# An antibody Fv against a Xanthomonas citri kinase-domain protein

The target is a protein kinase domain-containing protein from Xanthomonas citri, possibly just one domain of it: MMSAQLNLDLVAEQLCQQCGFEFKGLLGKGAFKSAYLSVHKSYPFALKIAAIAGDANRLVREADALKECSHASVAKLLQAFSYAHGTHHLWVVYEEYLGGGTLEARLKLGALPPAVVRALGVRLAEVLEHLESKRLVHRDIKPANIMFRDDRDPHPEVSPHFFLRDQALGG

The starting binder is an antibody Fv: VH: EVQLVESGGGLVQPGGSLRLSCAASGYNSNSLTTNWVRQAPGKGLEWVGWINAILGASTYAADFKRRFTFSLDTSKSTAYLQMNSLRAEDTAVYYCAKLIIEGGSFIINNEVWGQGTLVTVSS VL: DIQLTQSPSSLSASVGDRVTITCSASQDIKSYLNWYQQKPGKAPKVLIYFAENLASGVPSRFSGSGSGTDFTLTISSLQPEDFATYYCQQKYDSPYTFGQGTKVEIK

The predicted pose of the binder on its target:
Amino acid sequence: MMSAQLNLDLVAEQLCQQCGFEFKGLLGKGAFKSAYLSVHKSYPFALKIAAIAGDANRLVREADALKECSHASVAKLLQAFSYAHGTHHLWVVYEEYLGGGTLEARLKLGALPPAVVRALGVRLAEVLEHLESKRLVHRDIKPANIMFRDDRDPHPEVSPHFFLRDQALGG
Amino acid sequence: EVQLVESGGGLVQPGGSLRLSCAASGYNSNSLTTNWVRQAPGKGLEWVGWINAILGASTYAADFKRRFTFSLDTSKSTAYLQMNSLRAEDTAVYYCAKLIIEGGSFIINNEVWGQGTLVTVSS
Amino acid sequence: DIQLTQSPSSLSASVGDRVTITCSASQDIKSYLNWYQQKPGKAPKVLIYFAENLASGVPSRFSGSGSGTDFTLTISSLQPEDFATYYCQQKYDSPYTFGQGTKVEIK
Repeated sequence: MMSAQLNLDLVAEQLCQQCGFEFKGLLGKGAFKSAYLSVHKSYPFALKIAAIAGDANRLVREADALKECSHASVAKLLQAFSYAHGTHHLWVVYEEYLGGGTLEARLKLGALPPAVVRALGVRLAEVLEHLESKRLVHRDIKPANIMFRDDRDPHPEVSPHFFLRDQALGG
Repeated sequence: EVQLVESGGGLVQPGGSLRLSCAASGYNSNSLTTNWVRQAPGKGLEWVGWINAILGASTYAADFKRRFTFSLDTSKSTAYLQMNSLRAEDTAVYYCAKLIIEGGSFIINNEVWGQGTLVTVSS
Repeated sequence: DIQLTQSPSSLSASVGDRVTITCSASQDIKSYLNWYQQKPGKAPKVLIYFAENLASGVPSRFSGSGSGTDFTLTISSLQPEDFATYYCQQKYDSPYTFGQGTKVEIK
């Protein structure tokens, strides 16, 4: 029973080892997806793994398009690929680690200052304009997909480093 | 099936330089990592170092750090090993080993090895 | 650097024999150990990764076990194509060192 279940923690550690990255542990876990912290020479990455059922070729094309996105408010995609582990097919993404958490997590702590909301709106509009110029569409804009680079003192009204998480992008 | 082809080996005098190439078949194949491993005549395997494509980051075994440089040309699915200040003890068969992404798919432990290229350092 | 010591350095065996090769690490390397087979004039081929996982296409007569500092490669019933040199490699910490090799010869 348990031996037939996919162990994403072990898969993540093994991928880190094969890439020469230090495995630091779980950042977040769902039923069929998980995110992990990886480090190389003190530089942190997010390693995200999700089970897939279907056409990995579309995901590859979308990842290739994202690698060519160079916008300050889009998290940098480092590498993405499908991965066969036993009978499971996985989608693997290495991306820039954003240590400030998600907008969803911050909203659980209370409402944001109006200046931060305005800055978020401006940056989000800029990101959407950039994606449109690349013929890309974000299919899942929500607080869980908006991330901050660091734990921002809410006093500074503009963060140039909040980022749109890209797992729902496509063309 | 992905195959690796090393080239660039040959005879060189001490102090000389050579650049080895490691090309993956299917020219659009990408790699996650490229390891370089050498084997002196009649000896065991020695890890030289590796480069990963995720960051373009390289790590070298200490003996090679100042003389050897890895690089990638992802447009050609080719890794390079630049060897400088060669010494007689660098005489070996040099292998590359890659973790390959082919058509966007990676199979864990799909570490593919080339057949090696001989470097002979002799006066 | 992490040293790997293989035992024995060589052995002679007959077809059908059970063969056991050990690899001892100078420090705890968890399960971060691979086993390779190399035939004369050929490149190495991975047999076992992550201490005990059989690589794709490798016959089930090969198995790996161990963790920490002591690891074992077992060939349950030696076949004519298994006469080769076997290496362990640790992938726990750079440099990713190899053992000195174990030559398996026909008796």

The site on the target includes a helical stretch from L10 to C19 and strand residues including G20, F21, H40, Y43, F45, L78, Q79 and F81 to A84, with K41 in a loop. Binder residues are marked heavy or light and numbered sequentially along each chain. All structures and binding outcomes here are computed, and none has been measured.

## The helix and its surroundings

Trial 1. Is binding predicted to be tighter or looser after light Y49->G?

Result: Looser. This framework tyrosine only grazes the target's Q14, and the glycine variant cannot be placed reliably. The ring may support the neighbouring loop, which glycine cannot do.

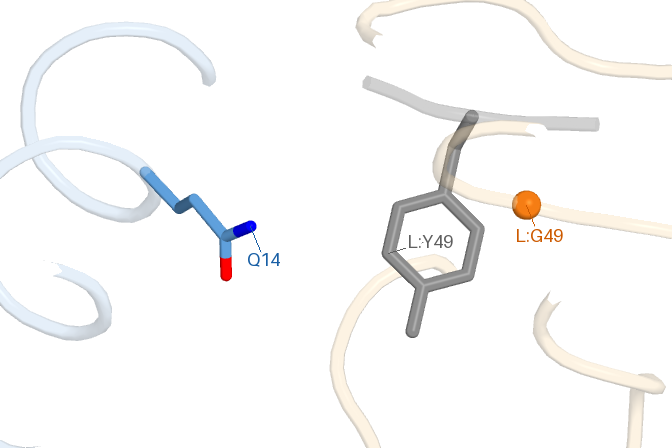
Light Y49->G near the target's Q14, with the old side chain gray, the new one orange and target residues blue. Dashes in these pictures mark polar contacts in a single prediction; some don't hold up in repeat predictions, and the text doesn't count them.

Trial 2. Is light F50->H predicted to harm or help the complex?

Result: Harm it. In CDR-L2, the phenylalanine rests against the target's L10 and Q14. Histidine gives no dependable model, but its smaller, polar ring probably suits that leucine less well.

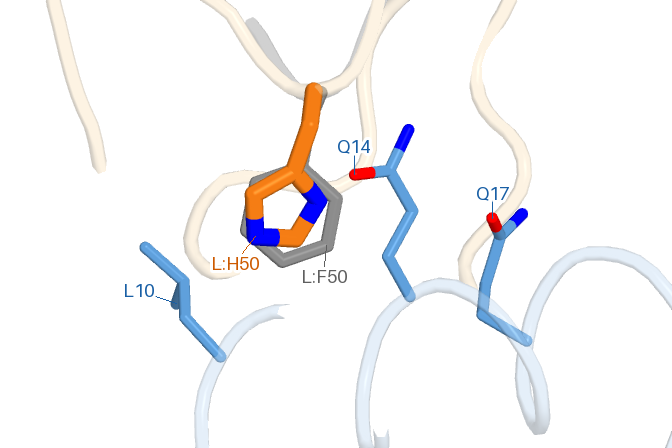
Light F50->H with the target's L10, Q14 and Q17.

Trial 3. Does heavy L32->F + heavy I108->L + heavy N109->K + light Y32->L raise, lower or preserve predicted affinity?

Result: It lowers it. Beforehand, heavy L32 meets the target's F81, heavy I108 lies against Q18 and Y83, and heavy N109 brushes Q18. Light Y32 packs against E13 and Q17 and hydrogen-bonds to E13, which a leucine side chain cannot do. The variant's placement is uncertain, and no single replacement can be blamed.

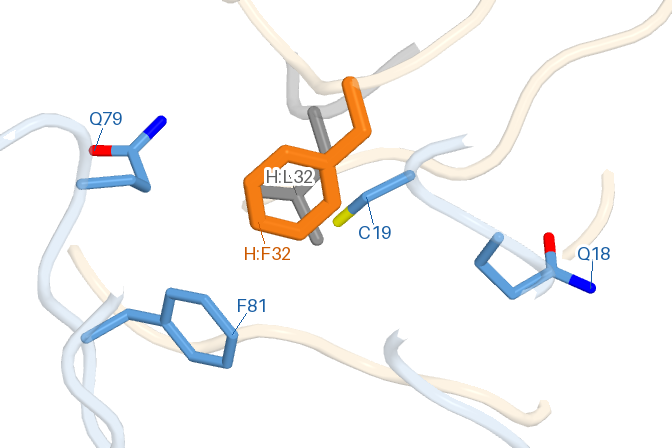
Heavy L32->F with the target's Q18, C19, Q79 and F81.

Trial 4. Tighter or looser predicted binding after light F50->Y?

Result: Looser. Tyrosine adds only a hydroxyl to the ring that meets the target's L10 and Q14, yet no reliable arrangement emerges. Together with the histidine result, this suggests a preference for a fully nonpolar ring.

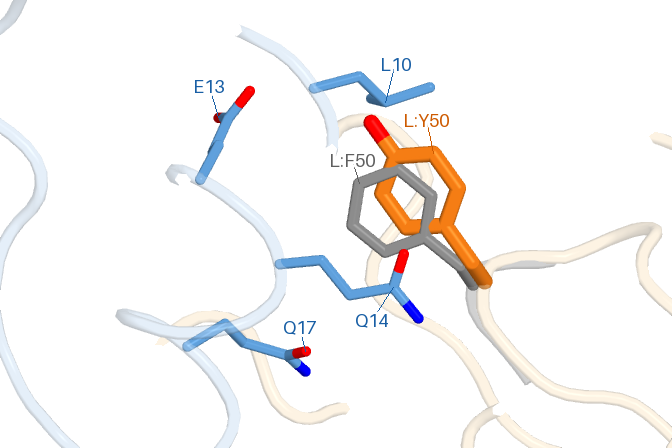
Light F50->Y, overlaid on the earlier design's pose, with the target's L10, E13, Q14 and Q17.

## Heavy CDR-H1 and CDR-H2

Trial 5. Is heavy S58->E expected to be harmful or helpful?

Result: Harmful. This CDR-H2 serine skims the target's K41. Glutamate could in principle pair with a lysine, but the model is too uncertain to show such a pairing, and the contacts leave the loss unexplained.

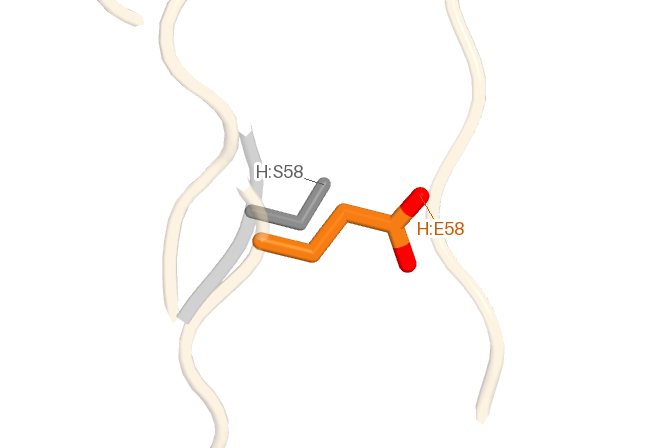
Heavy S58->E, with no target residue close enough to draw.

Trial 6. Categorise the predicted effect of heavy T33->F: affinity-enhancing, affinity-reducing or affinity-neutral.

Result: Affinity-reducing. The CDR-H1 threonine sits against the target's C19, which heavy W50, N52 and I54 also touch. A phenyl ring may overcrowd this spot, though the variant yields no trustworthy structure to confirm that.

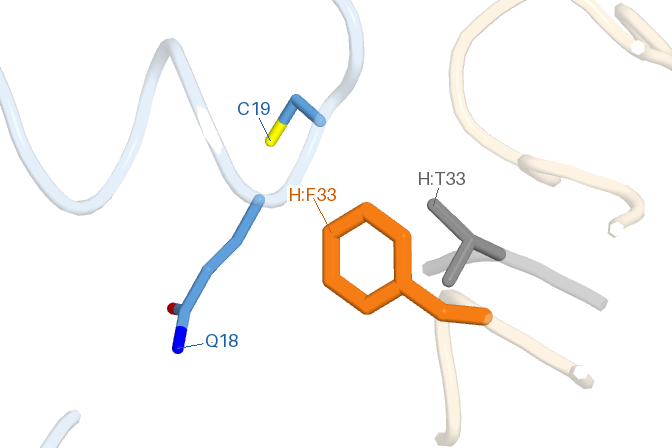
Heavy T33->F with the target's Q18 and C19.

Trial 7. Does the modelled complex become tighter or looser after heavy A57->Y?

Result: Looser. This CDR-H2 alanine only just reaches the target's H40. Where tyrosine would sit is unresolved, but its bulk may exceed the available room. The starting sequence remains the best design so far.

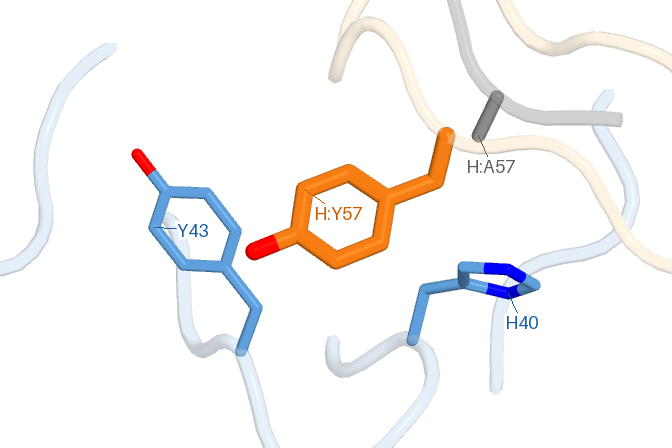
Heavy A57->Y with the target's H40 and Y43.

## The strand surface and nearby loops

Trial 8. Is heavy F106->L predicted to harm or help binding?

Result: Help it, so the replacement is carried forward. In CDR-H3, phenylalanine touches the target's L15 and F81 and shares a backbone hydrogen bond with S82. Leucine, smaller but still hydrophobic, keeps only the F81 contact in this model. Meanwhile, heavy L32 takes over from heavy T33 against the target's C19. These changes do not readily explain the gain.

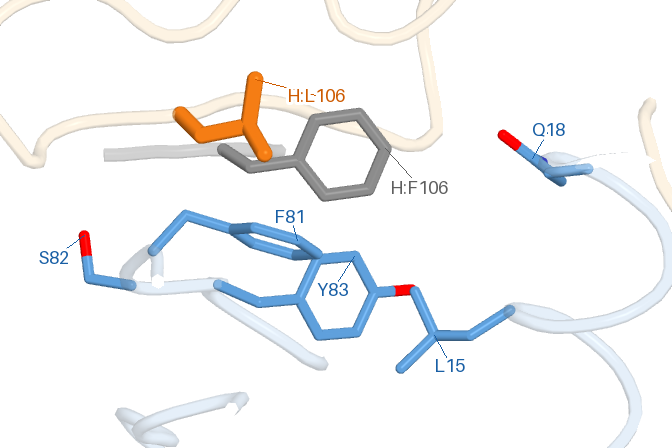
Heavy F106->L with the target's L15, Q18, F81, S82 and Y83.

Trial 9. Is heavy L55->F predicted to enhance affinity, reduce it or leave it alone?

Result: Enhance it, and this replacement is kept. In the best design so far, the CDR-H2 leucine meets the target's F21, H40 and F45. Phenylalanine retains these and also reaches Y43 and L78, so a broad ring probably fills this largely aromatic patch better.

Elsewhere, heavy L32 gains the target's Q79, heavy T33 regains C19 as heavy I54 loses it, and the backbone of heavy S58 hydrogen-bonds to K41.

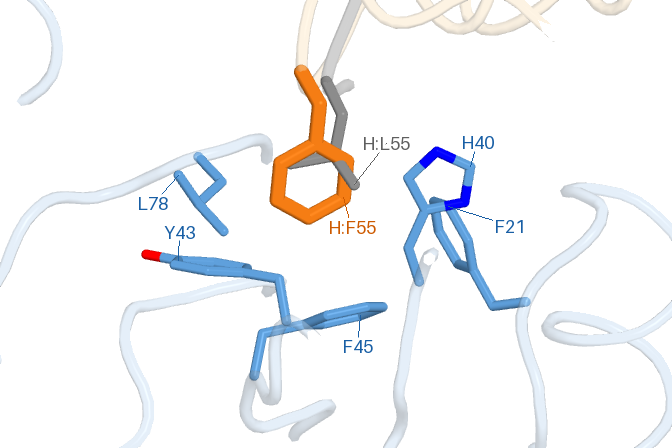
Heavy L55->F with the target's F21, H40, Y43, F45 and L78.

Trial 10. Tighter or looser predicted binding after heavy A57->S + heavy S105->R + heavy I108->P + light S31->Y?

Result: Tighter, and the whole set is carried forward. Heavy S57 keeps alanine's packing against the target's H40 and adds a hydrogen bond, plausibly because a hydroxyl fits where tyrosine's ring may not. In CDR-H3, heavy R105 gives up serine's hydrogen bond to the target's S82 and merely brushes it. Heavy P108 grazes A84, and light Y31 in CDR-L1 grazes L10, E13 and Q14. Neither position has a steady contact just before this trial.

Heavy W50 and light F50 also gain packing against the target's Q18, and light K91 gains a backbone hydrogen bond to Q17. Heavy L32 loses Q79, heavy T33 loses C19, and heavy N109 loses a backbone hydrogen bond to Q18. No single replacement can be credited.

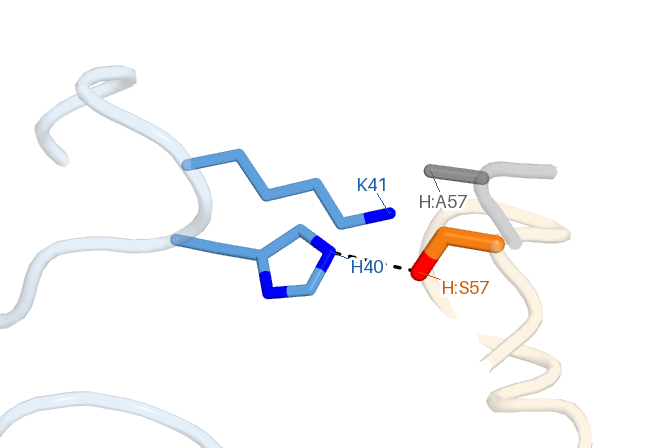
Heavy A57->S with the target's H40 and K41.

## CDR-L3 and CDR-H3

Trial 11. Is light S94->E expected to be harmful or helpful?

Result: Neither; roughly neutral, and it is not kept. Both serine and glutamate at this CDR-L3 position lack a steady contact, so the new charge seems to have no partner. Heavy S57 gains the target's K41, and heavy N109 gains Q18 and Y83, without evident benefit.

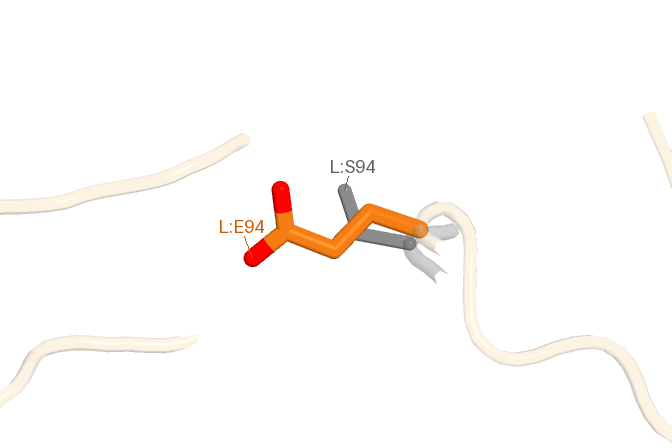
Light S94->E, with no target residue near enough to show.

Trial 12. Categorise heavy L106->F by its predicted effect: affinity-enhancing, affinity-reducing or affinity-neutral.

Result: About affinity-neutral, so leucine stays. By now the leucine packs against the target's F81 and Y83 and makes the backbone hydrogen bond with S82. Phenylalanine keeps these and adds L15, while heavy S57 picks up K41 and heavy N109 hydrogen-bonds to Q18. Leucine's earlier advantage therefore seems to depend on the surrounding sequence.

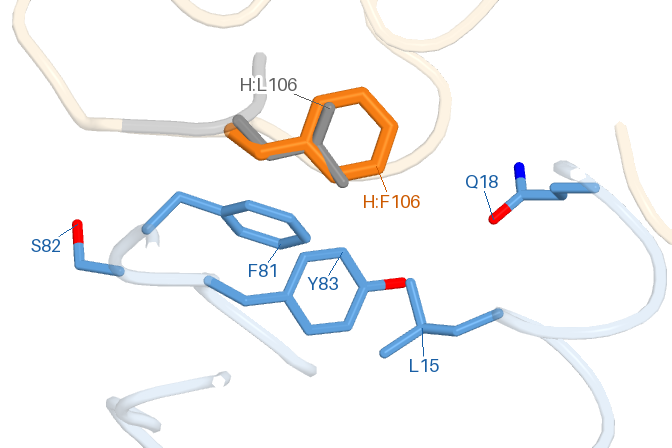
Heavy L106->F with the target's L15, Q18, F81, S82 and Y83.

Trial 13. Is binding computed to be tighter or looser after heavy I107->T?

Result: Neither, really, and isoleucine stays. Neither residue makes lasting contact with the target from this CDR-H3 position, which may be why a more polar side chain matters little.

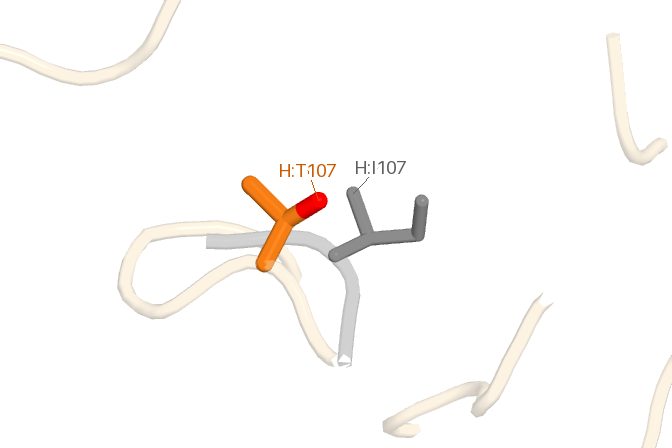
Heavy I107->T, with no target residue within drawing range.

## The end of the helix

Trial 14. Is heavy N52->A predicted to harm or help the complex?

Result: Harm it, so asparagine stays. In CDR-H2, it hydrogen-bonds to the backbone of the target's C19 and packs against F21. Alanine lacks the amide and only grazes C19, which probably accounts for the loss. Light Y92 also loses its backbone hydrogen bond to the target's Q17. New packing of heavy T33 on C19 and heavy I54 on L78 does not compensate.

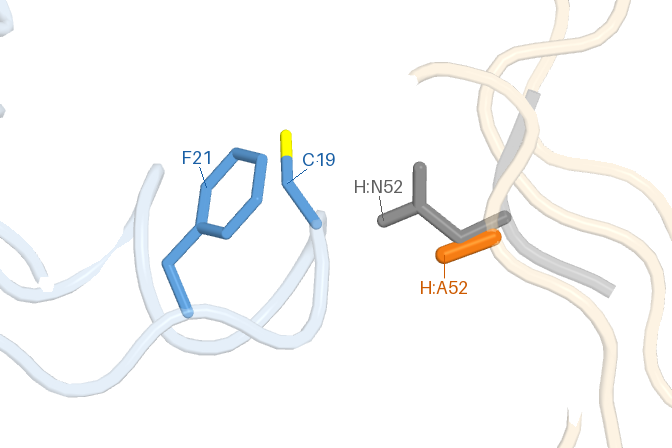
Heavy N52->A with the target's C19 and F21.

Trial 15. Does light Y92->M raise, lower or preserve predicted affinity?

Result: It roughly preserves it, and is not kept. The CDR-L3 tyrosine has a backbone hydrogen bond to the target's Q17, whereas methionine makes no steady contact. Heavy N109 gains packing against the target's Y83. The lost bond appears dispensable or offset.

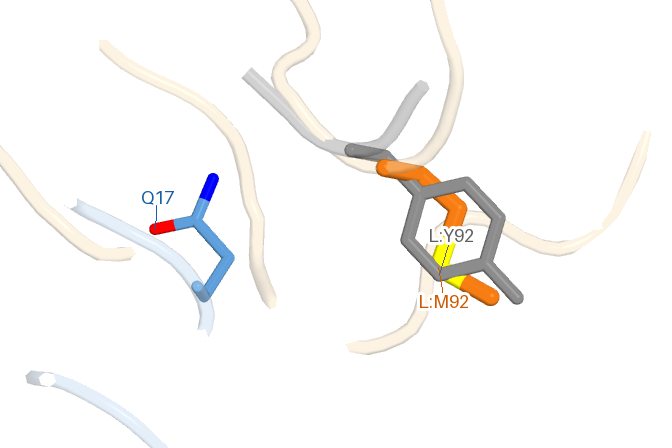
Light Y92->M with the target's Q17.

## What this target wants from a binder

The best design overall comes from trial 10 and carries heavy L55->F + heavy A57->S + heavy F106->L + heavy S105->R + heavy I108->P + light S31->Y. It is predicted to bind far better than the start, with moderate confidence in the modelled interface.

Its sequence is: VH: EVQLVESGGGLVQPGGSLRLSCAASGYNSNSLTTNWVRQAPGKGLEWVGWINAIFGSSTYAADFKRRFTFSLDTSKSTAYLQMNSLRAEDTAVYYCAKLIIEGGRLIPNNEVWGQGTLVTVSS VL: DIQLTQSPSSLSASVGDRVTITCSASQDIKYYLNWYQQKPGKAPKVLIYFAENLASGVPSRFSGSGSGTDFTLTISSLQPEDFATYYCQQKYDSPYTFGQGTKVEIK

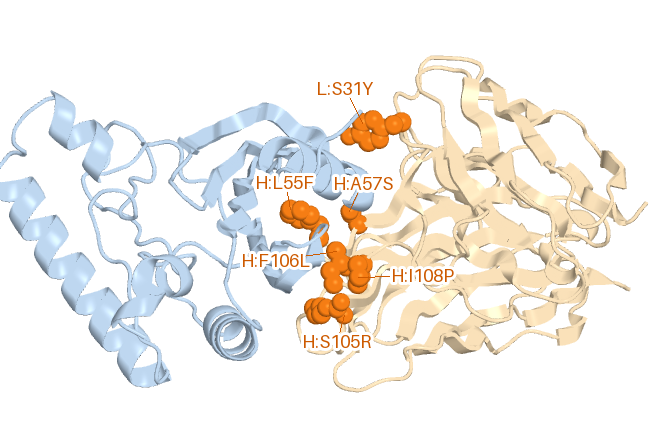
The whole final complex, with the target pale blue, the binder pale orange and side chains that differ from the start as orange spheres.

In CDR-H2, the predictions favor phenylalanine at heavy 55 for the target's patch of F21, H40, Y43, F45 and L78, and asparagine at heavy 52 for the C19 backbone. Heavy W50 and I54 add packing nearby. A small residue suits heavy 57 beside the target's H40, although serine is tested only in combination.

The target's F81 is covered by hydrophobic side chains at heavy 32, 101 and 106, with leucine or phenylalanine serving at 106 in the final setting. The backbones of heavy 104 and 106 pair with the target's S82. Along the helix, the predictions favor phenylalanine at light 50, while heavy L99 meets the target's Q18 and light Y32 and K91 meet Q17.

The predictions argue against bulky rings at heavy 33 and 57, polar rings at light 50, glutamate at heavy 58, alanine at heavy 52 and glycine at light 49.